The site on this bacterial ASCH domain-containing protein poses a mixed chemical problem. Arginines and lysines sit among tryptophans, acidic side chains and exposed backbone, so a binder must pair charges and cover nonpolar surface while satisfying the polar groups it buries. All structures here are computed, and each effect on binding should be read as a prediction, not a measurement.

Target sequence: MGQWLLVRQKSTGKAEPEKIYKGVGAMKAITIREPWASMIADGKKMIEVRTWKTRHRGKLLLCAGKRKPGPLAGLAFAVADLADVRPLRPTDRNKTGGIFIPGAYAWVLSNIKKIQPFPARGWPGIFDHPIN

Starting binder sequence: QNEAKAQALLIDYINLLMKLVPAEGRAELEKIARESGVLDRPLTKDELTETAHQAARVGGDYVDNPEISSVPHKLYDKIAAALGIDDDDDDPQ

A model of the two together, with the target as the first chain:
């Protein structure tokens, strides 16, 4: 039983035969629902609120989710630095757009730079997105 | 029936991620599998959705090769299709 497989192990331990995407650059990304995405784009929100934390720091492509209507829905709209992830404080409300969830984490965004929006499909959590 | 298919796919997804992440990520995935009961009993749609989201977060933290990131994304999409969910985020807001 391999140490990196659950009890359903089969032949393992070699590179997957999947196609390797040559020339593709990628950036870590997250998906943020409207209206919060638009608040970030407008400079009204610089702390994202999540009930989970991440080890990622640095560049983060911001994508707006398509499940809520809004001007950015379904689009990547900005690049930011994820500068810190820490316990959320009640005093963060003026930077979260008013959101406070007990026990949540503050994802502190800095250097938020709007980009020309482009269609972007998201996944749960942090995901890799092609940047070309 | 869709839940049973999704559960089999979720087990495959967790095993795939186990191959792609370092030891710390594997420990987190083992914890997820143990605590969810995914290997031990049928899970409900809500349990399957939450477990898949937890696994995706580990993938996002620990998979550092963007050229292979599409492989787990494709499998996640099969799970989501089997469950009839169309979420592109896990934002609690």
């Amino acid at each position: 039983m391999g140490q990196w497989l659950l009890v359903r192990q089969k032949s393992t331990g070699k590179a997957e035969p999947e196609k390797i995407y040559k020339g593709v650059g990628a950036m870590k990304a997250i998906t943020i629902r409207e209206p919060w995405a638009s608040m970030i784009a407008d400079g009204k929100k610089m702390i994202e609120v999540r009930t989970w934390k991440t080890r990622h720091r640095g560049k983060l492509l911001l994508c707006a989710g398509k499940r809520k209507p809004g001007p950015l829905a379904g689009l990547a709209f900005a690049v930011a630095d994820l500068a810190d992830v820490r316990p959320l404080r009640p005093t963060d409300r003026n930077k979260t757009g008013g959101i406070f969830i007990p026990g949540a984490y503050a994802w502190v965004l800095s250097n938020i730079k709007k980009i020309q929006p482009f269609p972007a499909r998201g996944w749960p959590g942090i995901f890799d997105h092609p940047i070309n | 029936q869709n839940e049973a298919k999704a559960q089999a796919l979720l087990i495959d997804y967790i095993n795939l991620l186990m191959k792609l992440v370092p030891a710390e990520g594997r420990a987190e995935l083992e914890k997820i599998a143990r605590e969810s009961g995914v290997l031990d009993r049928p899970l409900t749609k809500d349990e399957l959705t939450e477990t898949a989201h937890q696994a995706a977060r580990v993938g996002g933290d620990y998979v550092d090769n963007p050229e292979i990131s599409s492989v787990p994304h494709k499998l996640y999409d099969k799970i989501a299709a089997a469950l009839g969910i169309d979420d592109d985020d896990d934002d609690p807001q």

The 93-residue minibinder meets the target through helices 3 and 4 and an acidic C-terminal tail. Each trial mutates the current lead, initially this starting design, and is compared with it.

## Trial 1: D61G

Provided D61G is the only mutation, the binder's predicted hold on the target stays about the same. In helix 3, D61 hydrogen-bonds to target T54 and lies against T54 and R55, whereas glycine only grazes T54. The contacts do not explain why this loss is tolerated. The lead keeps D61.

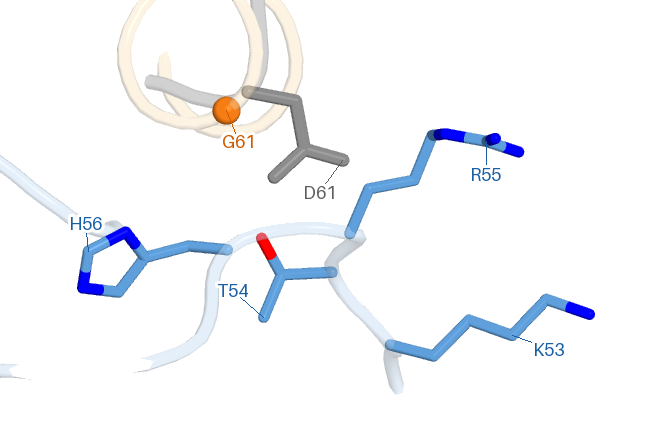
D61G near target T54 and R55, with the old side chain gray, the new one orange and target residues blue. In every panel, a dashed line is a polar contact in that particular model; the discussion ignores those that don't recur across predictions.

## Trial 2: D86E/D89S/D90N

As I read the models, D86E/D89S/D90N is a loss for binding. Tail residues D89 and D90 give up salt bridges to target R33 and R50, and the binder shifts. Position 86 only brushes target R67 either way. Removing negative charge beside arginines plausibly hurts, though no single mutation can be blamed.

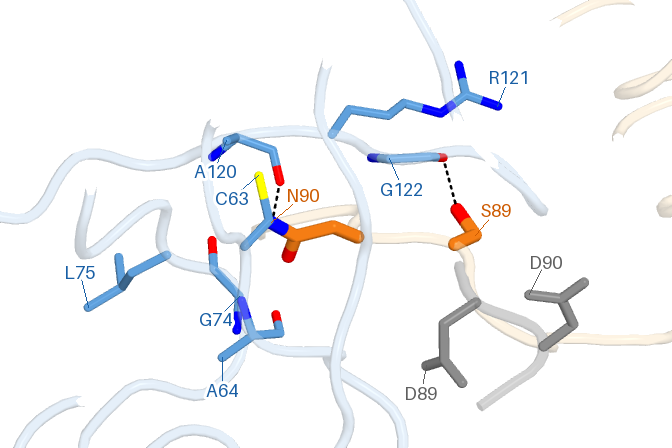
D89S and D90N near target A120, R121 and G122, with the old binder laid onto the new pose.

## Trial 3: R57L

The change is R57L, and the predicted hold is far looser. R57 in helix 3 rests against target W52, and with leucine the binder has no reliable modelled placement. Arginine's long, flat-tipped cation may suit the indole ring in a way a short, branched hydrocarbon cannot.

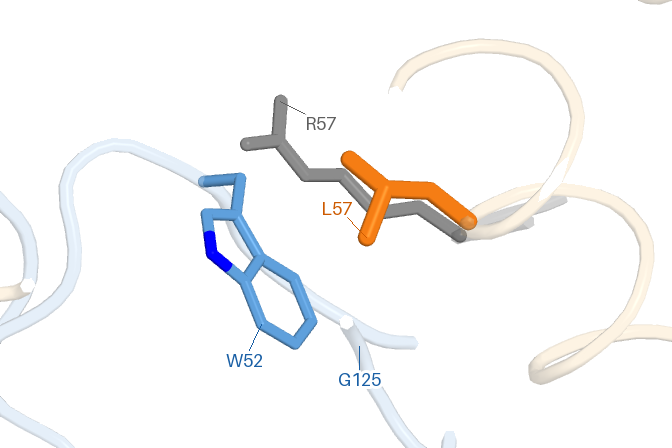
R57L with target W52 and G125.

## Trial 4: D77E

One would expect the D77E variant to bind more weakly than the current lead. In helix 4, D77 forms a salt bridge with target R121 and a hydrogen bond to W123. Glutamate keeps the bridge and touches both residues, but loses the hydrogen bond. Its extra methylene probably misplaces the carboxylate.

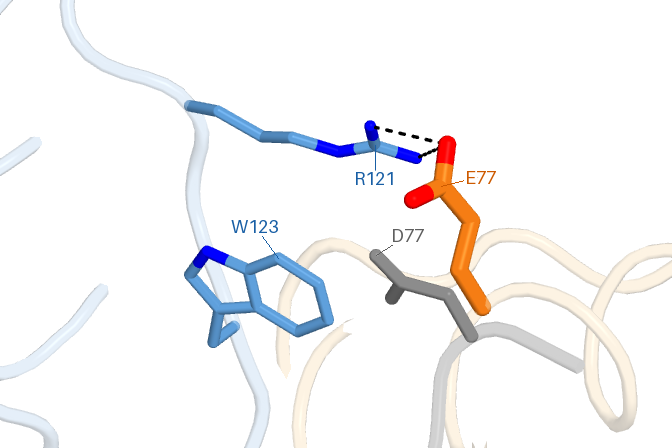
D77E with target R121 and W123.

## Trial 5: P66L

The takeaway for P66L is that predicted binding improves. Proline, at the start of helix 4, contacts target A26, while leucine reaches D128 and P130. The longer nonpolar side chain seems to cover more of this strand surface. P66L enters the lead.

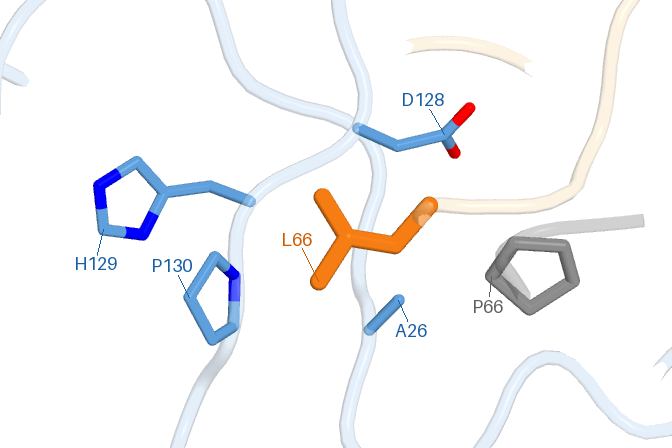
P66L with target A26, D128 and P130.

## Trial 6: D86W

With D86W applied, binding is expected to be greatly reduced. Tryptophan lies against target R67, which the tail aspartate only skims. However, the binder moves, D64 loses its salt bridge to target K28, and L66 leaves D128 and P130. The bulky ring may gain its contact at the expense of the wider fit.

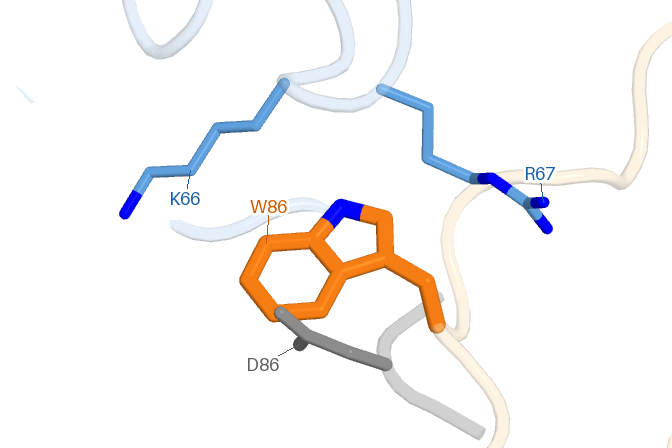
D86W with target K66 and R67, the old binder laid onto the new pose.

## Trial 7: N65S

Provided N65S is present, the modelled hold loosens. N65, in the loop before helix 4, hydrogen-bonds to the backbone of target I20. Serine makes only a glancing contact with D128 and is probably too short to replace the amide.

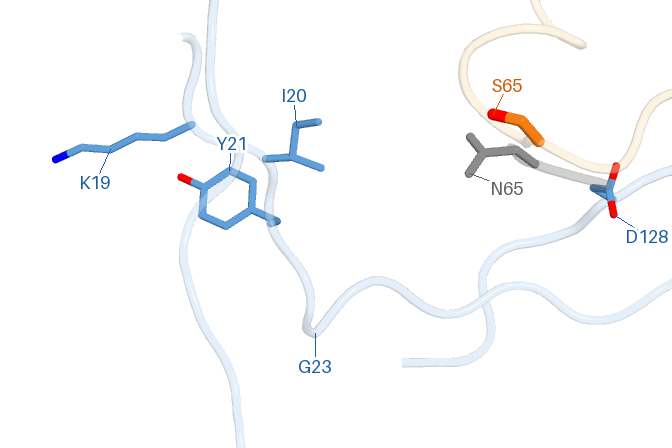
N65S with target I20 and D128.

## Trial 8: R57F

I read R57F as a predicted loss for binding. Phenylalanine keeps the contact with target W52 and adds G125, but the binder repositions, losing L66's contacts with D128 and P130 and S69's hydrogen bond to D128. Neither nonpolar replacement matches arginine, suggesting that its charge or reach matters.

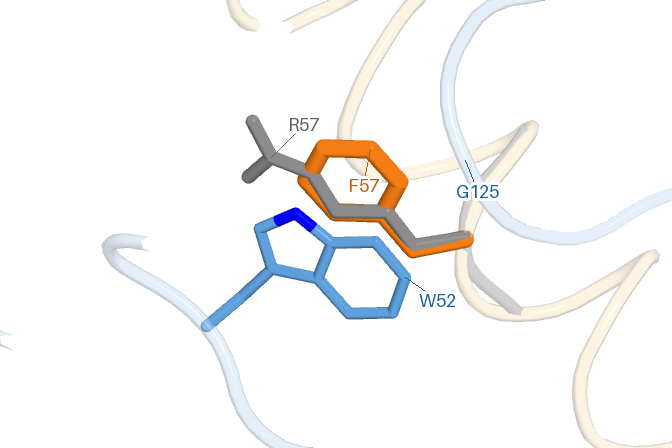
R57F with target W52 and G125, the old binder laid onto the new pose.

## Trial 9: G60Y

The change is G60Y, and the computed hold is much looser. The backbone of G60, in helix 3, hydrogen-bonds to target K28, and with tyrosine the complex cannot be modelled with confidence. Such a close approach probably leaves no room for a ring.

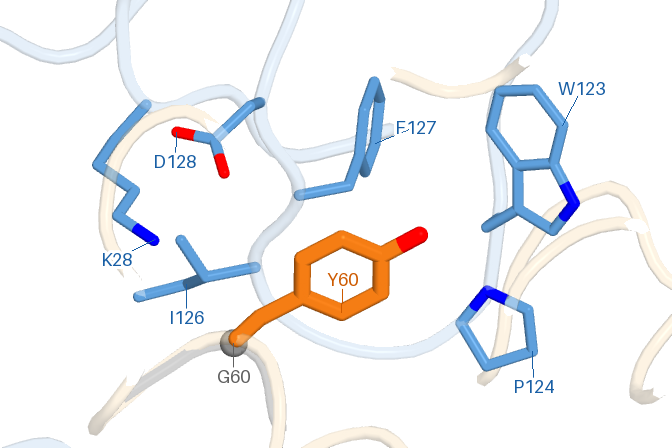
G60Y with target K28, W123 and I126, the variant laid onto the earlier design's pose.

## Trial 10: V71K/D91G/P92S

One would expect V71K/D91G/P92S to bind more tightly than the current lead. Position 71, in helix 4, makes no lasting target contact before or after. In the tail, G91 removes a negative charge near target E48, along with D91's hydrogen bonds to R33. S92 trades proline's contacts with target R50, T51 and I101 for contact with I32 and hydrogen bonds to R33 and E48.

The binder resettles, bringing I68, D77 and D88 against target W123 while L66 and S69 lose contacts around D128. Less repulsion and new hydrogen bonds could both help, but this trial cannot separate them. All three mutations are carried forward.

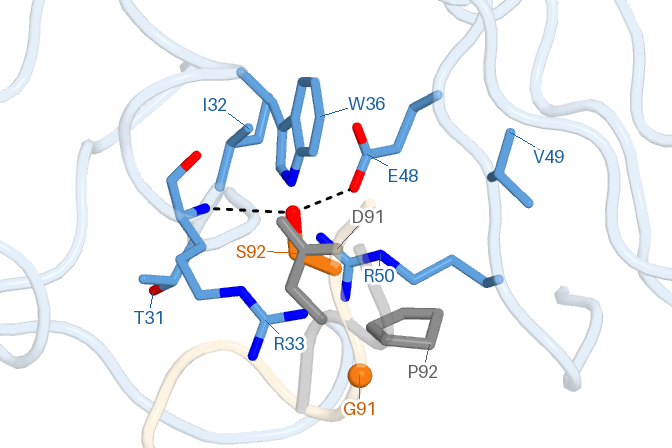
D91G and P92S with target I32, R33, E48 and R50, the old binder laid onto the new pose.

## Trial 11: D87F

The takeaway for D87F is that modelled binding deteriorates sharply. Tail residue D87 forms a salt bridge with target R67, whereas phenylalanine merely brushes P124. The binder shifts, and D88, D89 and S92 lose contacts too, suggesting that the charge pair helps position the tail.

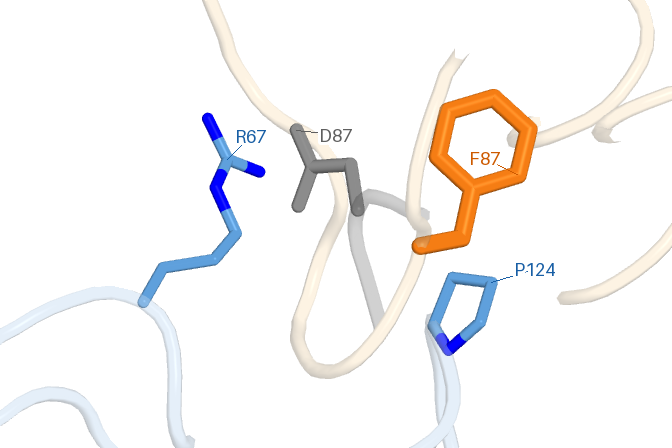
D87F with target R67 and P124.

## Trial 12: L66Y

With L66Y applied, predicted binding is reduced. In the current lead, L66 only skims target K19 and D128. Y66 hydrogen-bonds to D128 through its backbone, but binder V63 and D64 lose their bonds to target K28. Accommodating the ring may distort the preceding loop.

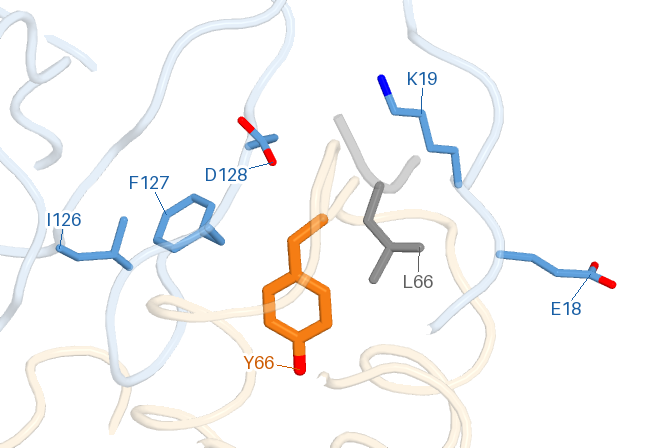
L66Y with target K19 and D128.

## Trial 13: D61S

Provided D61S is present, the hold is predicted to loosen greatly. Serine keeps the hydrogen bond to target T54 but loses aspartate's contacts with R55, and the binder shifts as the tail rearranges. Glycine was tolerated here in the starting design, so lost contacts alone do not explain this; the role of D61 may depend on the surrounding sequence.

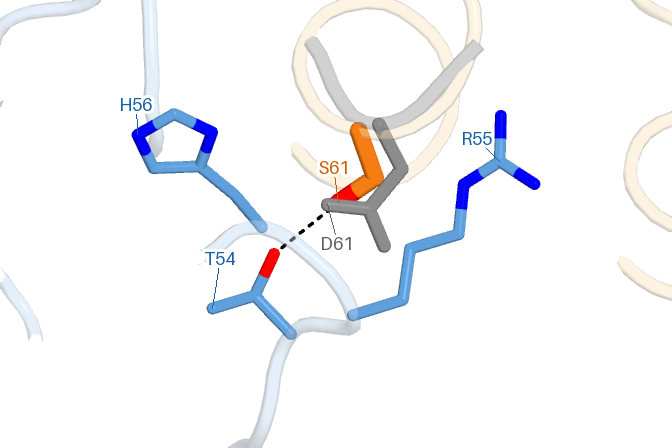
D61S with target T54 and R55.

## Trial 14: S92P

To my eye, S92P is a computed loss for binding. Restoring proline exchanges the hydrogen bonds to target R33 and E48 for contacts with V49, R50 and I101, and binder D89 and D90 lose backbone bonds to R50 and W52. Proline lacks both a hydroxyl and a backbone NH, which supports a role for serine in the gain of trial 10.

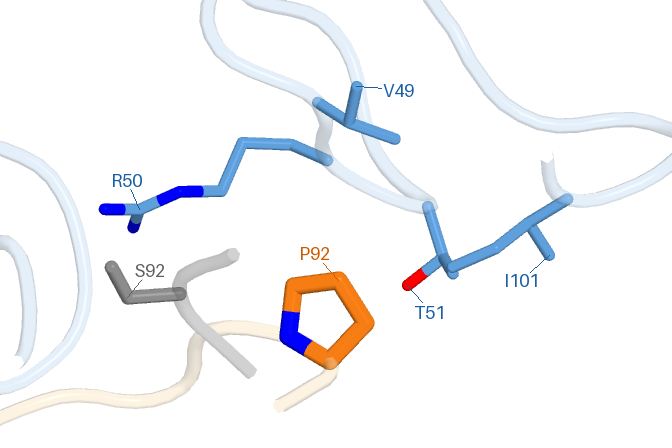
S92P with target V49, R50 and I101, the old binder laid onto the new pose.

## Trial 15: Y62W

The change is Y62W, and the predicted hold is far looser. Both rings lie against target R55 from helix 3, so the local contact does not explain the drop. Farther away, binder D87 no longer rests on R67 and D89 loses its backbone bond to R50, hinting at an indirect effect.

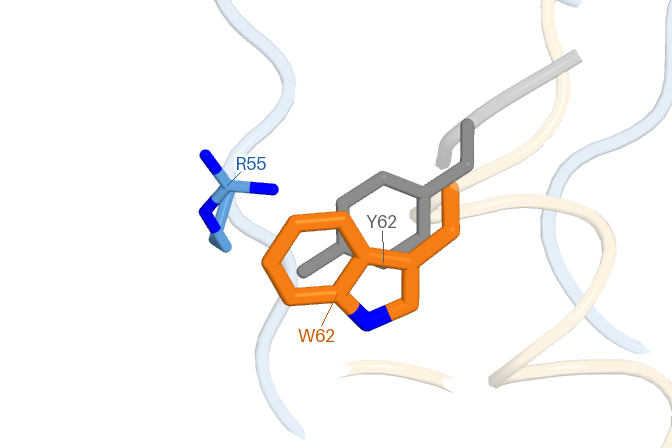
Y62W with target R55.

## Trial 16: P72F

One would expect the P72F variant to bind more tightly than the current lead. Neither residue makes a persistent target contact. Elsewhere, L66 regains target D128 and P130 and S69 again hydrogen-bonds to D128, while D61, N65 and I68 lose some contacts. Removing a proline from within helix 4 may let it form and seat better. P72F is kept.

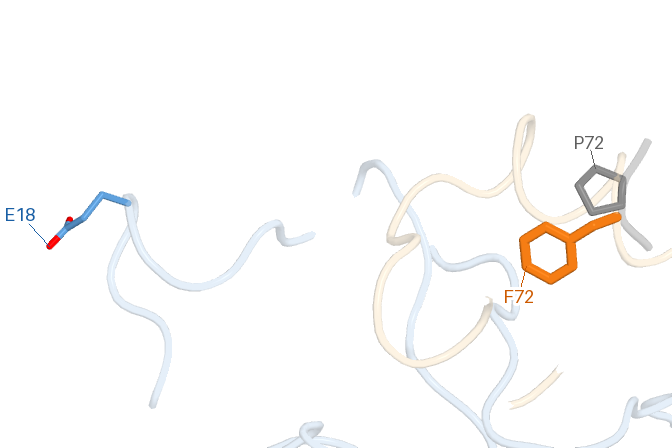
P72F with target E18.

## What this target wants

The best design carries P66L/V71K/P72F/D91G/P92S. It has a confidently modelled interface and is predicted to bind far better than the start.

Final binder sequence: QNEAKAQALLIDYINLLMKLVPAEGRAELEKIARESGVLDRPLTKDELTETAHQAARVGGDYVDNLEISSKFHKLYDKIAAALGIDDDDDGSQ

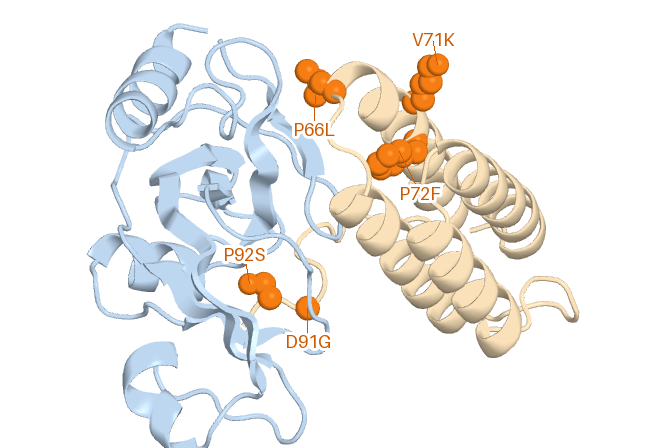
The final complex, with the target pale blue, the binder pale orange and side chains that differ from the start as orange spheres.

The predictions favor a tail that is acidic where it meets arginines, with D87 at target R67 and D89 at R33 and R67, and with D90 beside W52 and G125. Near target E48, they favor a small hydrogen-bonding serine at 92, accompanied by an uncharged glycine at 91 that is never tested alone.

In helix 3 and the following loop, they favor arginine at 57 against target W52, glycine at 60 beside K28, tyrosine at 62 against R55, and asparagine at 65. Aspartate is the cautious choice at 61. In helix 4, they favor leucine at 66 near target P130, phenylalanine over proline at 72, and the short aspartate at 77 for R121 and W123. Binder H53, A56, H73 and Y76 cover target W123 and P124, though none is varied.

The models argue against stripping the tail's arginine-facing acids, restoring proline at 92, or introducing large rings at 57, 60, 62, 66, 86 or 87. On this target, a new local contact can come with a poorer predicted fit overall.